# A nanobody against a DUF1801 domain-containing protein

## The starting design

The starting design is a 124-residue nanobody that meets its target, a DUF1801 domain-containing protein from Bacteroidota, with all three CDR loops. Every structure and outcome here comes from computation, and no affinity has been measured.

Target sequence: MRNDTLFSTVEAYWAAQPSQTLPRLLELRAFILEVAPQAEERINYNIPAYALVPGGKRDQQILIAGYARHVGFYPSPAVISHFAQELAGYEQGKGSVQFSIQDALPRDLILRMVRYRMERLEKEGK

Starting nanobody: QVQLVESGGGLVQAGGSLRLSCAASRRTDNILFMAWFRQAPGKEREFVAKIYPAGGGTTYGDSVKGRFTISRDKGKNTVYLQMDSLKPEDTAVYYCAADSLDYKDSSGEDIKYWGQGTQVTVSS

Predicted starting complex, target first:
Amino acid sequence: MRNDTLFSTVEAYWAAQPSQTLPRLLELRAFILEVAPQAEERINYNIPAYALVPGGKRDQQILIAGYARHVGFYPSPAVISHFAQELAGYEQGKGSVQFSIQDALPRDLILRMVRYRMERLEKEGK
Amino acid sequence: QVQLVESGGGLVQAGGSLRLSCAASRRTDNILFMAWFRQAPGKEREFVAKIYPAGGGTTYGDSVKGRFTISRDKGKNTVYLQMDSLKPEDTAVYYCAADSLDYKDSSGEDIKYWGQGTQVTVSS
Repeated sequence: MRNDTLFSTVEAYWAAQPSQTLPRLLELRAFILEVAPQAEERINYNIPAYALVPGGKRDQQILIAGYARHVGFYPSPAVISHFAQELAGYEQGKGSVQFSIQDALPRDLILRMVRYRMERLEKEGK
Repeated sequence: QVQLVESGGGLVQAGGSLRLSCAASRRTDNILFMAWFRQAPGKEREFVAKIYPAGGGTTYGDSVKGRFTISRDKGKNTVYLQMDSLKPEDTAVYYCAADSLDYKDSSGEDIKYWGQGTQVTVSS
């Protein structure tokens, strides 16, 4: 499969998402911004990234991505590890978790994960 | 851990084509990009091509743009580099590389995983 589209804005990214996925992806975005309303929204790795501190790079960002049947949430390895038991029923990687578009997003869990990431960044001095 | 294994290298005449493959040991939707680099003897490692599995999109080094194509199989852990119109200056060891959010401290290009390389030799 070939996909050579590079997105310069999140608006272009939204427009390219599958119509069945976009609502869940925007809901996930809304949860991130609910906890971190001053997060800087940008494109990194050709997907939406939310810098949790001004000018934050990859290690200070949360990323999200849309797929055909799920959304990806990339809150960091430390967050995934901390919430491992509550995430046991989800497909996950070391630094990521997948949420099916056929299920409601676990709002309270996501809010706590974003909050935890912010607390860790404050503790680490960044 | 992701392990990357390259294949498809060999000898080819100038003007010819080769297709390299890079198999990842685990599914790649946790990986933010996969890339090809190359290194000729006595030279620094050079960026060739990159693909973003999660977001899509590709980029190429100036020396290979228009001649090389990076792609991946959807649903598989394999990335390909199609190399057309090969020149003697394309002779190098080609490395597959990847990065993921599994590791925090990257300097520069955020590359965490490298393959062992595959030799491409283009005769004039």

Residues are numbered sequentially along each chain, not by an antibody scheme.

In CDR1, Arg27, Asp29 and Asn30 hydrogen-bond to the target's Gln92, Gln98 and Ser96 respectively, while Leu32 and Phe33 rest against target Tyr45. CDR2 lays Tyr52 across the target's Leu6, Tyr45 and Asn46, and its glycines at 55 to 57 make backbone hydrogen bonds to target Asn46 and Asn3. CDR3 holds target Arg58 through a salt bridge from Asp99 and the backbones of Ser100 and Tyr103, and reaches the target's Tyr74 and Lys94 with Leu101 and Asp102.

Each trial makes one or two swaps in the baseline, the best design up to that point, and is judged against it.

## Around target Tyr45 and Arg58

Trial 1 is Phe33Glu, at a CDR1 position where the phenyl ring lies against target Tyr45. The swap is predicted to improve binding and enters the baseline. Glu33 keeps the Tyr45 contact, and binder Asp99 gains a hydrogen bond to that tyrosine, although Asp29 loses its bond to target Gln98. An aromatic partner for Tyr45 is evidently unnecessary here, and a flexible polar side chain may leave Asp99 better access to it.

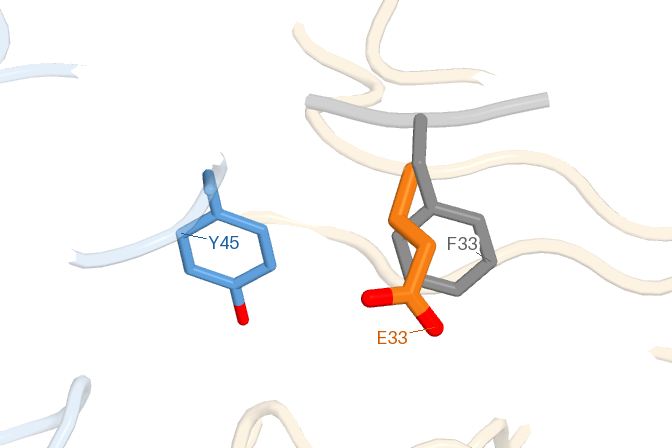
Phe33Glu beside target Tyr45, with the old side chain in gray, the new one in orange and the target's residues in blue. The close-ups each come from a single predicted structure, whose polar contacts are dashed; some don't hold up in repeat predictions, and the text doesn't count them.

Trial 2, Ser106Trp, changes a CDR3 serine that has no lasting contact with the target. It is predicted to impair binding severely, and Ser106 stays. The variant cannot be placed on the target with confidence, so the cause is uncertain. The position lies near the target's Arg58 and Asp59, where a large, rigid indole might crowd the interface or disturb the loop's shape.

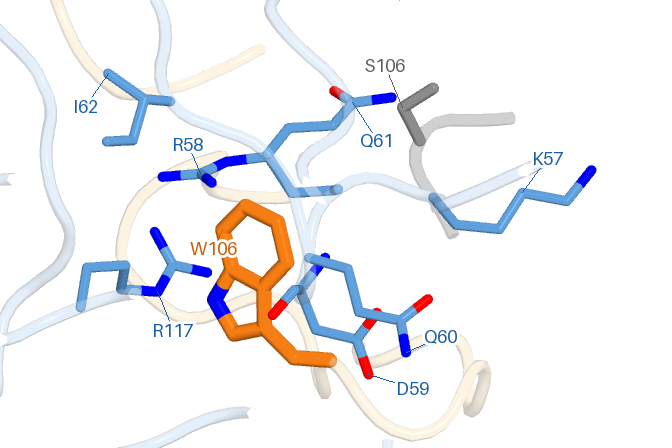
Ser106Trp laid onto the earlier design's pose, near target residues Lys57 to Ile62 and Arg117.

## The CDR2 turn and the target's Gly93–Ser96 loop

Trial 3 makes Gly55Arg in CDR2, where the glycine backbone hydrogen-bonds to target Asn46. A large predicted impairment of binding follows, and the swap is dropped. No reliable binding arrangement emerges. Glycine can adopt backbone angles that other residues find costly, and this turn may depend on that freedom or on the absence of a side chain.

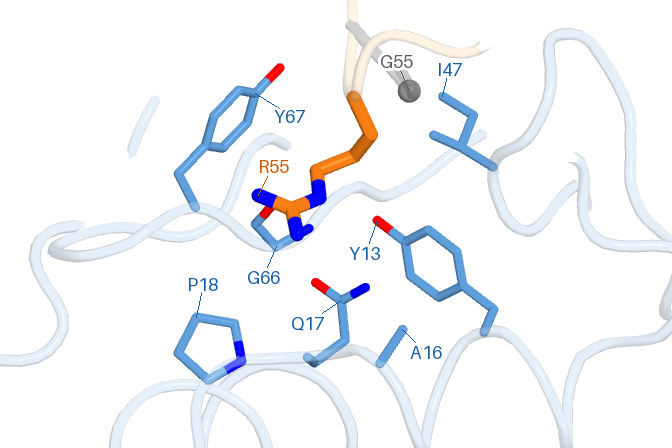
Gly55Arg laid onto the earlier design's pose, with target residues including Tyr13, Ile47, Gly66 and Tyr67.

In trial 4 the swap is Asn30Asp. This CDR1 asparagine lies along the target's Gly93, Lys94 and Gly95 and hydrogen-bonds to Ser96. The change is predicted to improve binding and is carried forward. Asp30 keeps the Ser96 bond and adds hydrogen bonds to the backbone of Lys94 and Gly95, while binder Leu101 loses a contact with target Arg58. The likely reason is that both carboxylate oxygens accept hydrogen bonds, which suits a loop presenting backbone NH groups better than an amide of the same size does.

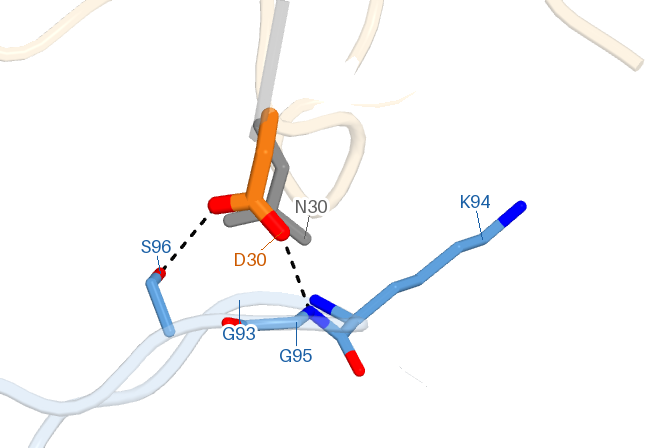
Asn30Asp against the target's Gly93, Lys94, Gly95 and Ser96.

Trial 5 repeats Gly55Arg on the baseline that now carries Asp30, again replacing the glycine bonded to target Asn46. The swap is predicted to impair binding heavily and is set aside. This time there is a structure to inspect: Arg55 touches the target's Tyr13 and Tyr67 and hydrogen-bonds to the backbone of Gly66, but the Asn46 bond is gone. The new contacts apparently do not repay the cost of putting a long side chain into the turn.

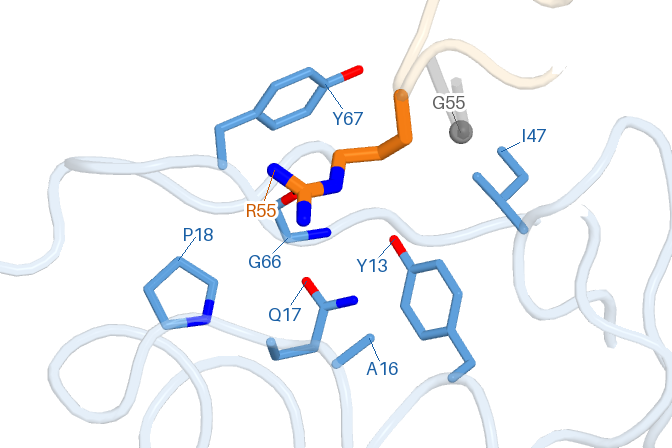
Gly55Arg with the target's Tyr13, Gly66 and Tyr67 among the surrounding residues.

Trial 6 combines Pro53Trp with Gly55Arg. Pro53 has no consistent target contact, and Gly55 has its backbone bond to Asn46. Together the swaps are predicted to impair binding, so neither is kept. Trp53 finds no steady partner, while Arg55 lies against the target's Phe7 and Tyr13 and bonds to the backbone of Ala16. Binder Asp30, Ala54 and Leu101 pick up contacts with target Lys94, Tyr67 and Arg58 respectively. The setback is smaller than with Arg55 alone, perhaps because replacing the proline lets the loop settle differently.

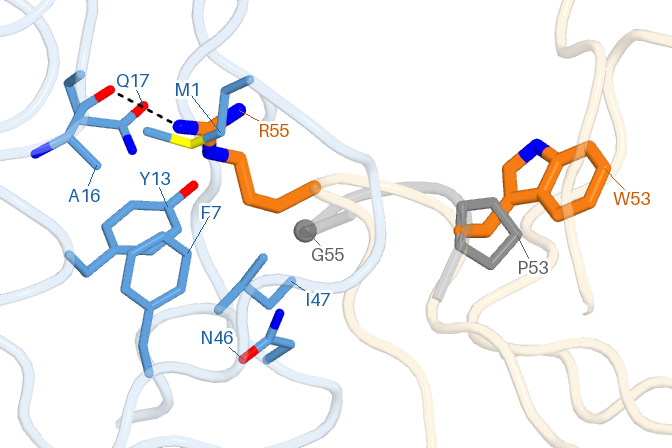
Pro53Trp and Gly55Arg near target residues including Phe7, Tyr13, Ala16 and Asn46.

Trial 7 pairs Ala54Leu in CDR2 with Tyr103Gly in CDR3. Ala54 touches target Ile47, and Tyr103 leans on target Arg58 and bonds to it through its backbone. The pair is predicted to improve binding, and both swaps join the baseline. Leu54 spans the target's Ile47 and Tyr74 and makes a backbone hydrogen bond to Tyr67, whereas Gly103 only grazes Arg58. Binder Thr59 regains contact with target Leu6, and Gly55 gives up its Asn46 bond, its backbone now bonding to target Asn3. Fuller coverage of a hydrophobic patch is a plausible explanation, but neither swap is tested alone, so the credit cannot be divided.

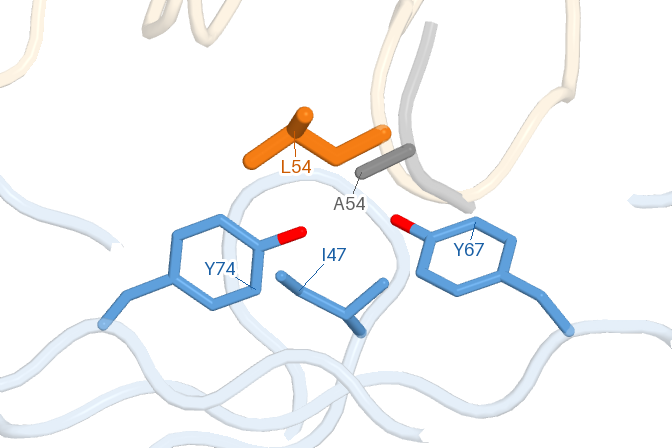
Ala54Leu among the target's Ile47, Tyr67 and Tyr74.

## CDR3 at target Arg58, and the neighboring CDR2 contacts

Trial 8, Lys112Asp, reverses the charge of a CDR3 residue that makes no regular contact with the target. Predicted binding is essentially unchanged, and the baseline keeps Lys112. Asp112 forms a salt bridge with target Arg58, while binder Thr59 slips off target Leu6. An extra ion pair may be worth little when it must compete with water and the arginine already has Asp99 as a partner.

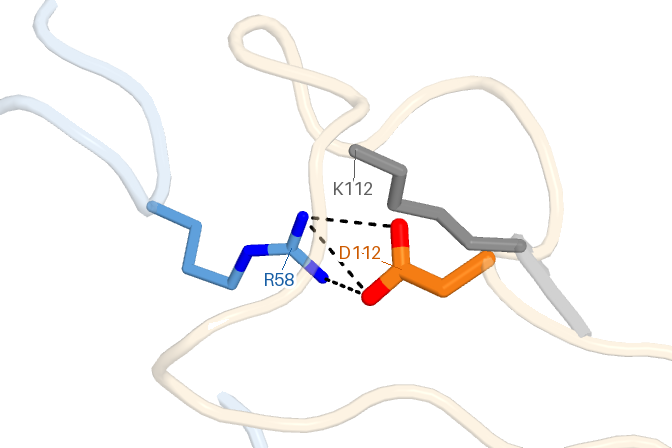
Lys112Asp next to target Arg58.

Trial 9 brings Gly55Pro and Ser100Phe. Both old residues use backbone hydrogen bonds, Gly55 to target Asn3 and Ser100 to target Arg58. The combination is predicted to impair binding sharply and is discarded. Phe100 preserves its bond, but Pro55 trades the Asn3 bond for contact with the target's Asn46 and Ile47. Leu54 loses target Ile47 and Thr59 loses target Leu6, although Asp102 reaches target Pro77 and Asp110 reaches target Tyr45 and Arg58. A rigid proline distorting the turn would fit the arginine results at position 55, but Phe100 could share the blame.

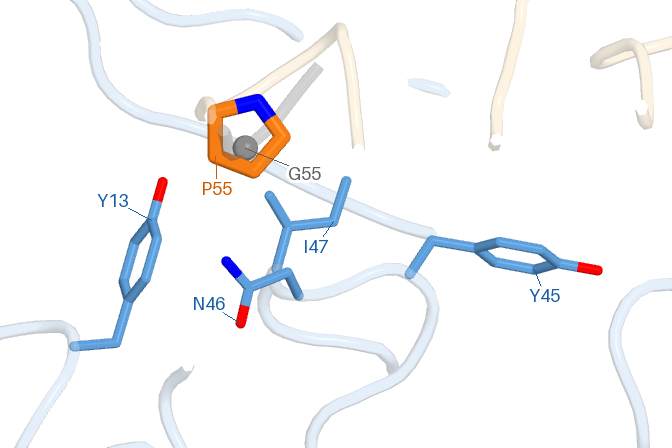
Gly55Pro near the target's Tyr13, Tyr45, Asn46 and Ile47.

Trial 10 is Asp99Gly, removing a side chain that touches and hydrogen-bonds to target Tyr45 and forms a salt bridge with target Arg58. The prediction for binding stays about level, and Asp99 is retained. Gly99 has no steady target contact, so the lost interactions do not explain the result. The cost of stripping water from the carboxylate may offset what it earns. This also argues against crediting trial 1 to the new Asp99 hydrogen bond.

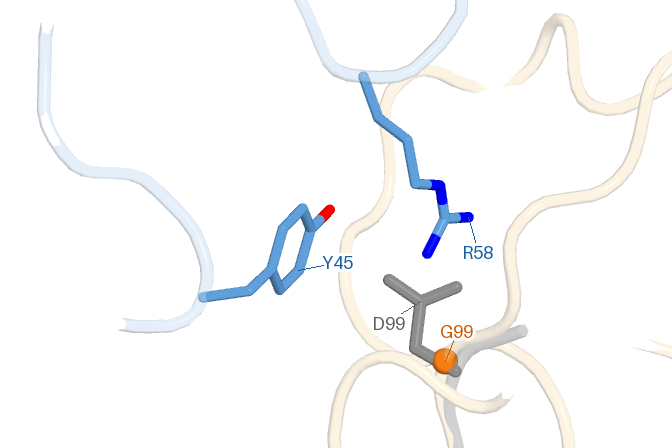
Asp99Gly beside the target's Tyr45 and Arg58.

## The flanks of CDR2 and CDR3

Trial 11 makes Tyr52Phe and Gly57Asp in CDR2. Tyr52 covers the target's Leu6, Tyr45 and Asn46, and Gly57 bonds backbone to backbone with target Asn3. These swaps are predicted to impair binding greatly, and the baseline stands. The nanobody shifts on the target: both new residues touch Tyr67, and Asp57 bonds to the backbone of Ala68. Binder Leu32 and Glu33 leave target Tyr45, and Leu32 also leaves Arg58, with Leu101 contacting both instead. Losing the hydroxyl, losing the glycine, or both may undo the original seating.

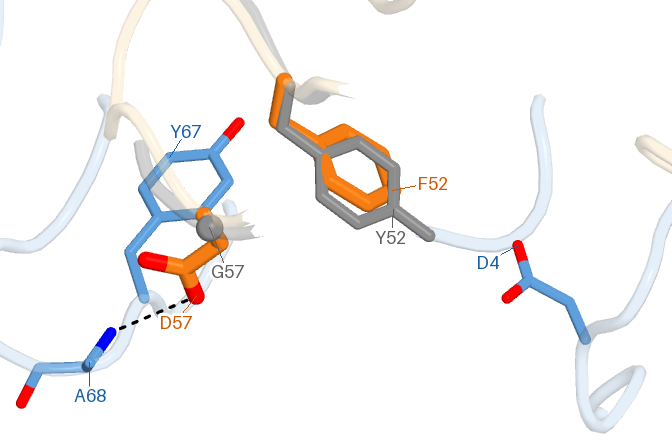
Tyr52Phe and Gly57Asp with the target's Asp4, Tyr67 and Ala68, the old binder laid onto the new pose.

Trial 12 tests Thr58Arg with Ser106Gln. Binder Thr58 only brushes the target's Asp4 and Leu6, and Ser106 sits at the fringe of target Arg58 and Asp59. The pair makes no appreciable difference to predicted binding and is not adopted. The binder's new Arg58 forms a salt bridge with target Asp4 and Gln106 touches target Asp59, while Asp30 loses some contact with target Gly95. As in trial 8, a peripheral ion pair seems to add little. Position 106 appears to accommodate glutamine, at least in this pairing, where it did not accommodate tryptophan.

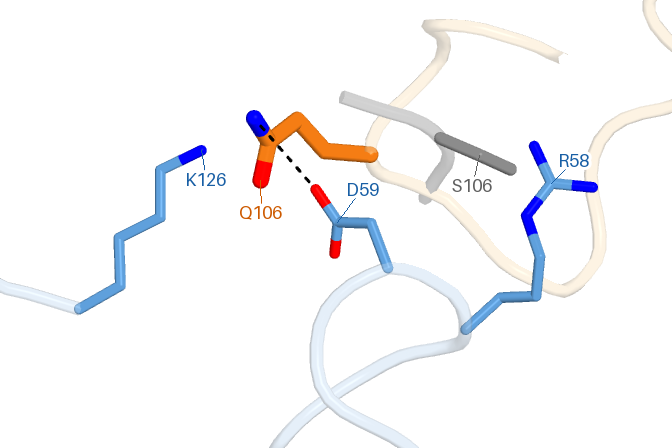
Ser106Gln near the target's Arg58, Asp59 and Lys126.

Trial 13, Tyr52Asn, replaces the ring lying across the target's Leu6, Tyr45 and Asn46 with a short amide. This single swap is predicted to impair binding drastically, so Tyr52 remains. The modelling gives no trustworthy placement for the variant. Asparagine probably cannot fill the space between those target residues. Together with trial 11, this points to tyrosine as an anchor, though the importance of its hydroxyl is unresolved.

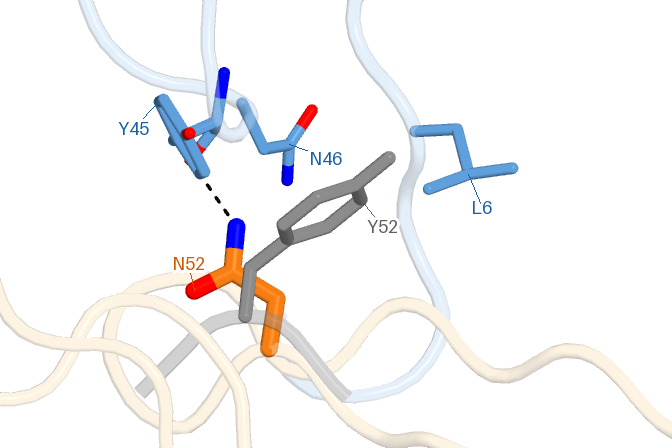
Tyr52Asn with the target's Leu6, Tyr45 and Asn46.

In trial 14, Asp102Tyr changes the CDR3 residue that lies against target Lys94 and forms a salt bridge with it. The swap is predicted to impair binding and is left out. Tyr102 turns to the target's Asp59, Ser76 and Pro77, bonding to the Ser76 backbone. Binder Asp29, Lys104 and Asp110 gain contacts, but Asp30 loses its bond to the Lys94 backbone, Leu101 leaves target Tyr74 and Thr59 leaves target Leu6. The loosened hold on Lys94 likely outweighs the added surface.

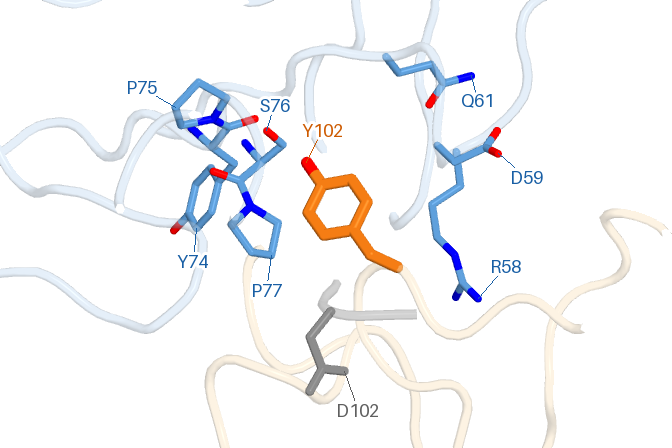
Asp102Tyr among target residues including Asp59, Tyr74, Ser76 and Pro77.

Trial 15 joins Gly56Arg to Ser106Glu. The Gly56 backbone hydrogen-bonds to target Asn46, and Ser106 lightly touches the target's Arg58 and Asp59. Predicted binding is badly impaired, and neither swap is taken up. Without a dependable structure of the complex, the cause stays open. Arginine may disrupt the glycine-rich turn, glutamate may be repelled by target Asp59, or both may contribute.

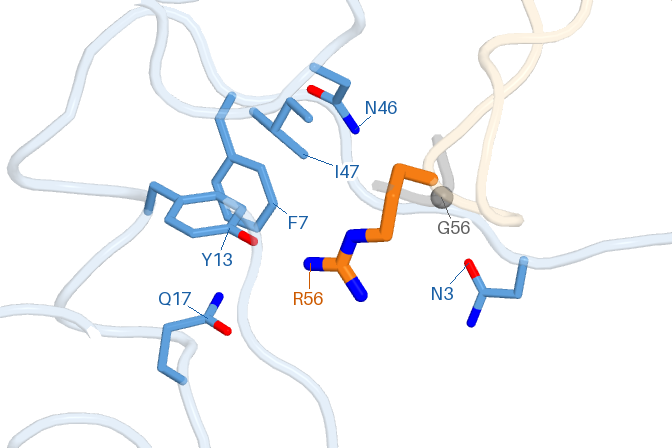
Gly56Arg with target residues including Asn3, Phe7, Asn46 and Ile47.

## The resulting design

The best design is the baseline from trial 7, carrying Asn30Asp, Phe33Glu, Ala54Leu and Tyr103Gly. It is predicted to bind far better than the starting nanobody, and its interface is modelled with confidence.

Final nanobody: QVQLVESGGGLVQAGGSLRLSCAASRRTDDILEMAWFRQAPGKEREFVAKIYPLGGGTTYGDSVKGRFTISRDKGKNTVYLQMDSLKPEDTAVYYCAADSLDGKDSSGEDIKYWGQGTQVTVSS

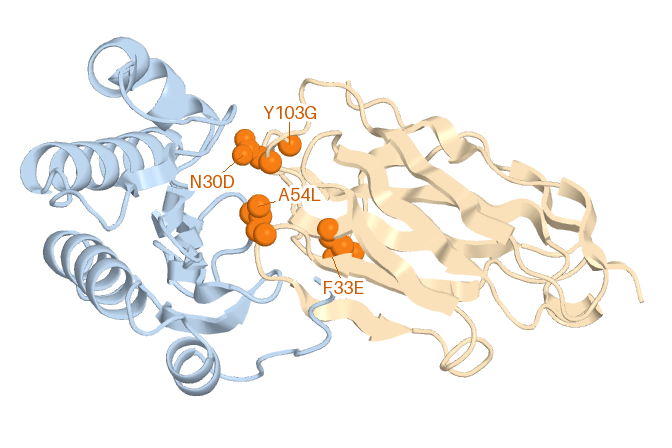
The whole final complex, with the target in pale blue, the binder in pale orange and the side chains that differ from the start as orange spheres.

## What this target wants from a binder

The predictions favor acidic side chains at the target's Gly93–Ser96 loop: Asp30 for its backbone and Ser96, and Asp102 for the Lys94 charge. They favor Tyr52 across the target's Leu6, Tyr45 and Asn46, and glutamate over phenylalanine at binder position 33, beside Leu32. Leucines at 54 and 101 cover the target's Ile47 and Tyr74 patch, although the evidence for Leu54 comes jointly with Gly103.

They also favor keeping the binder's glycines at 55 to 57, whose backbones bond to target Asn3 and Asn46. Every variant that alters one is predicted to bind less well, though only position 55 is tested alone. Tryptophan at 106, asparagine at 52 and tyrosine at 102 are best avoided. Extra salt bridges to target Arg58 or Asp4 bring no predicted gain, and even Asp99 appears dispensable. Binder Asp105 remains close to the like charge of target Asp59, a possible repulsion that no trial addresses.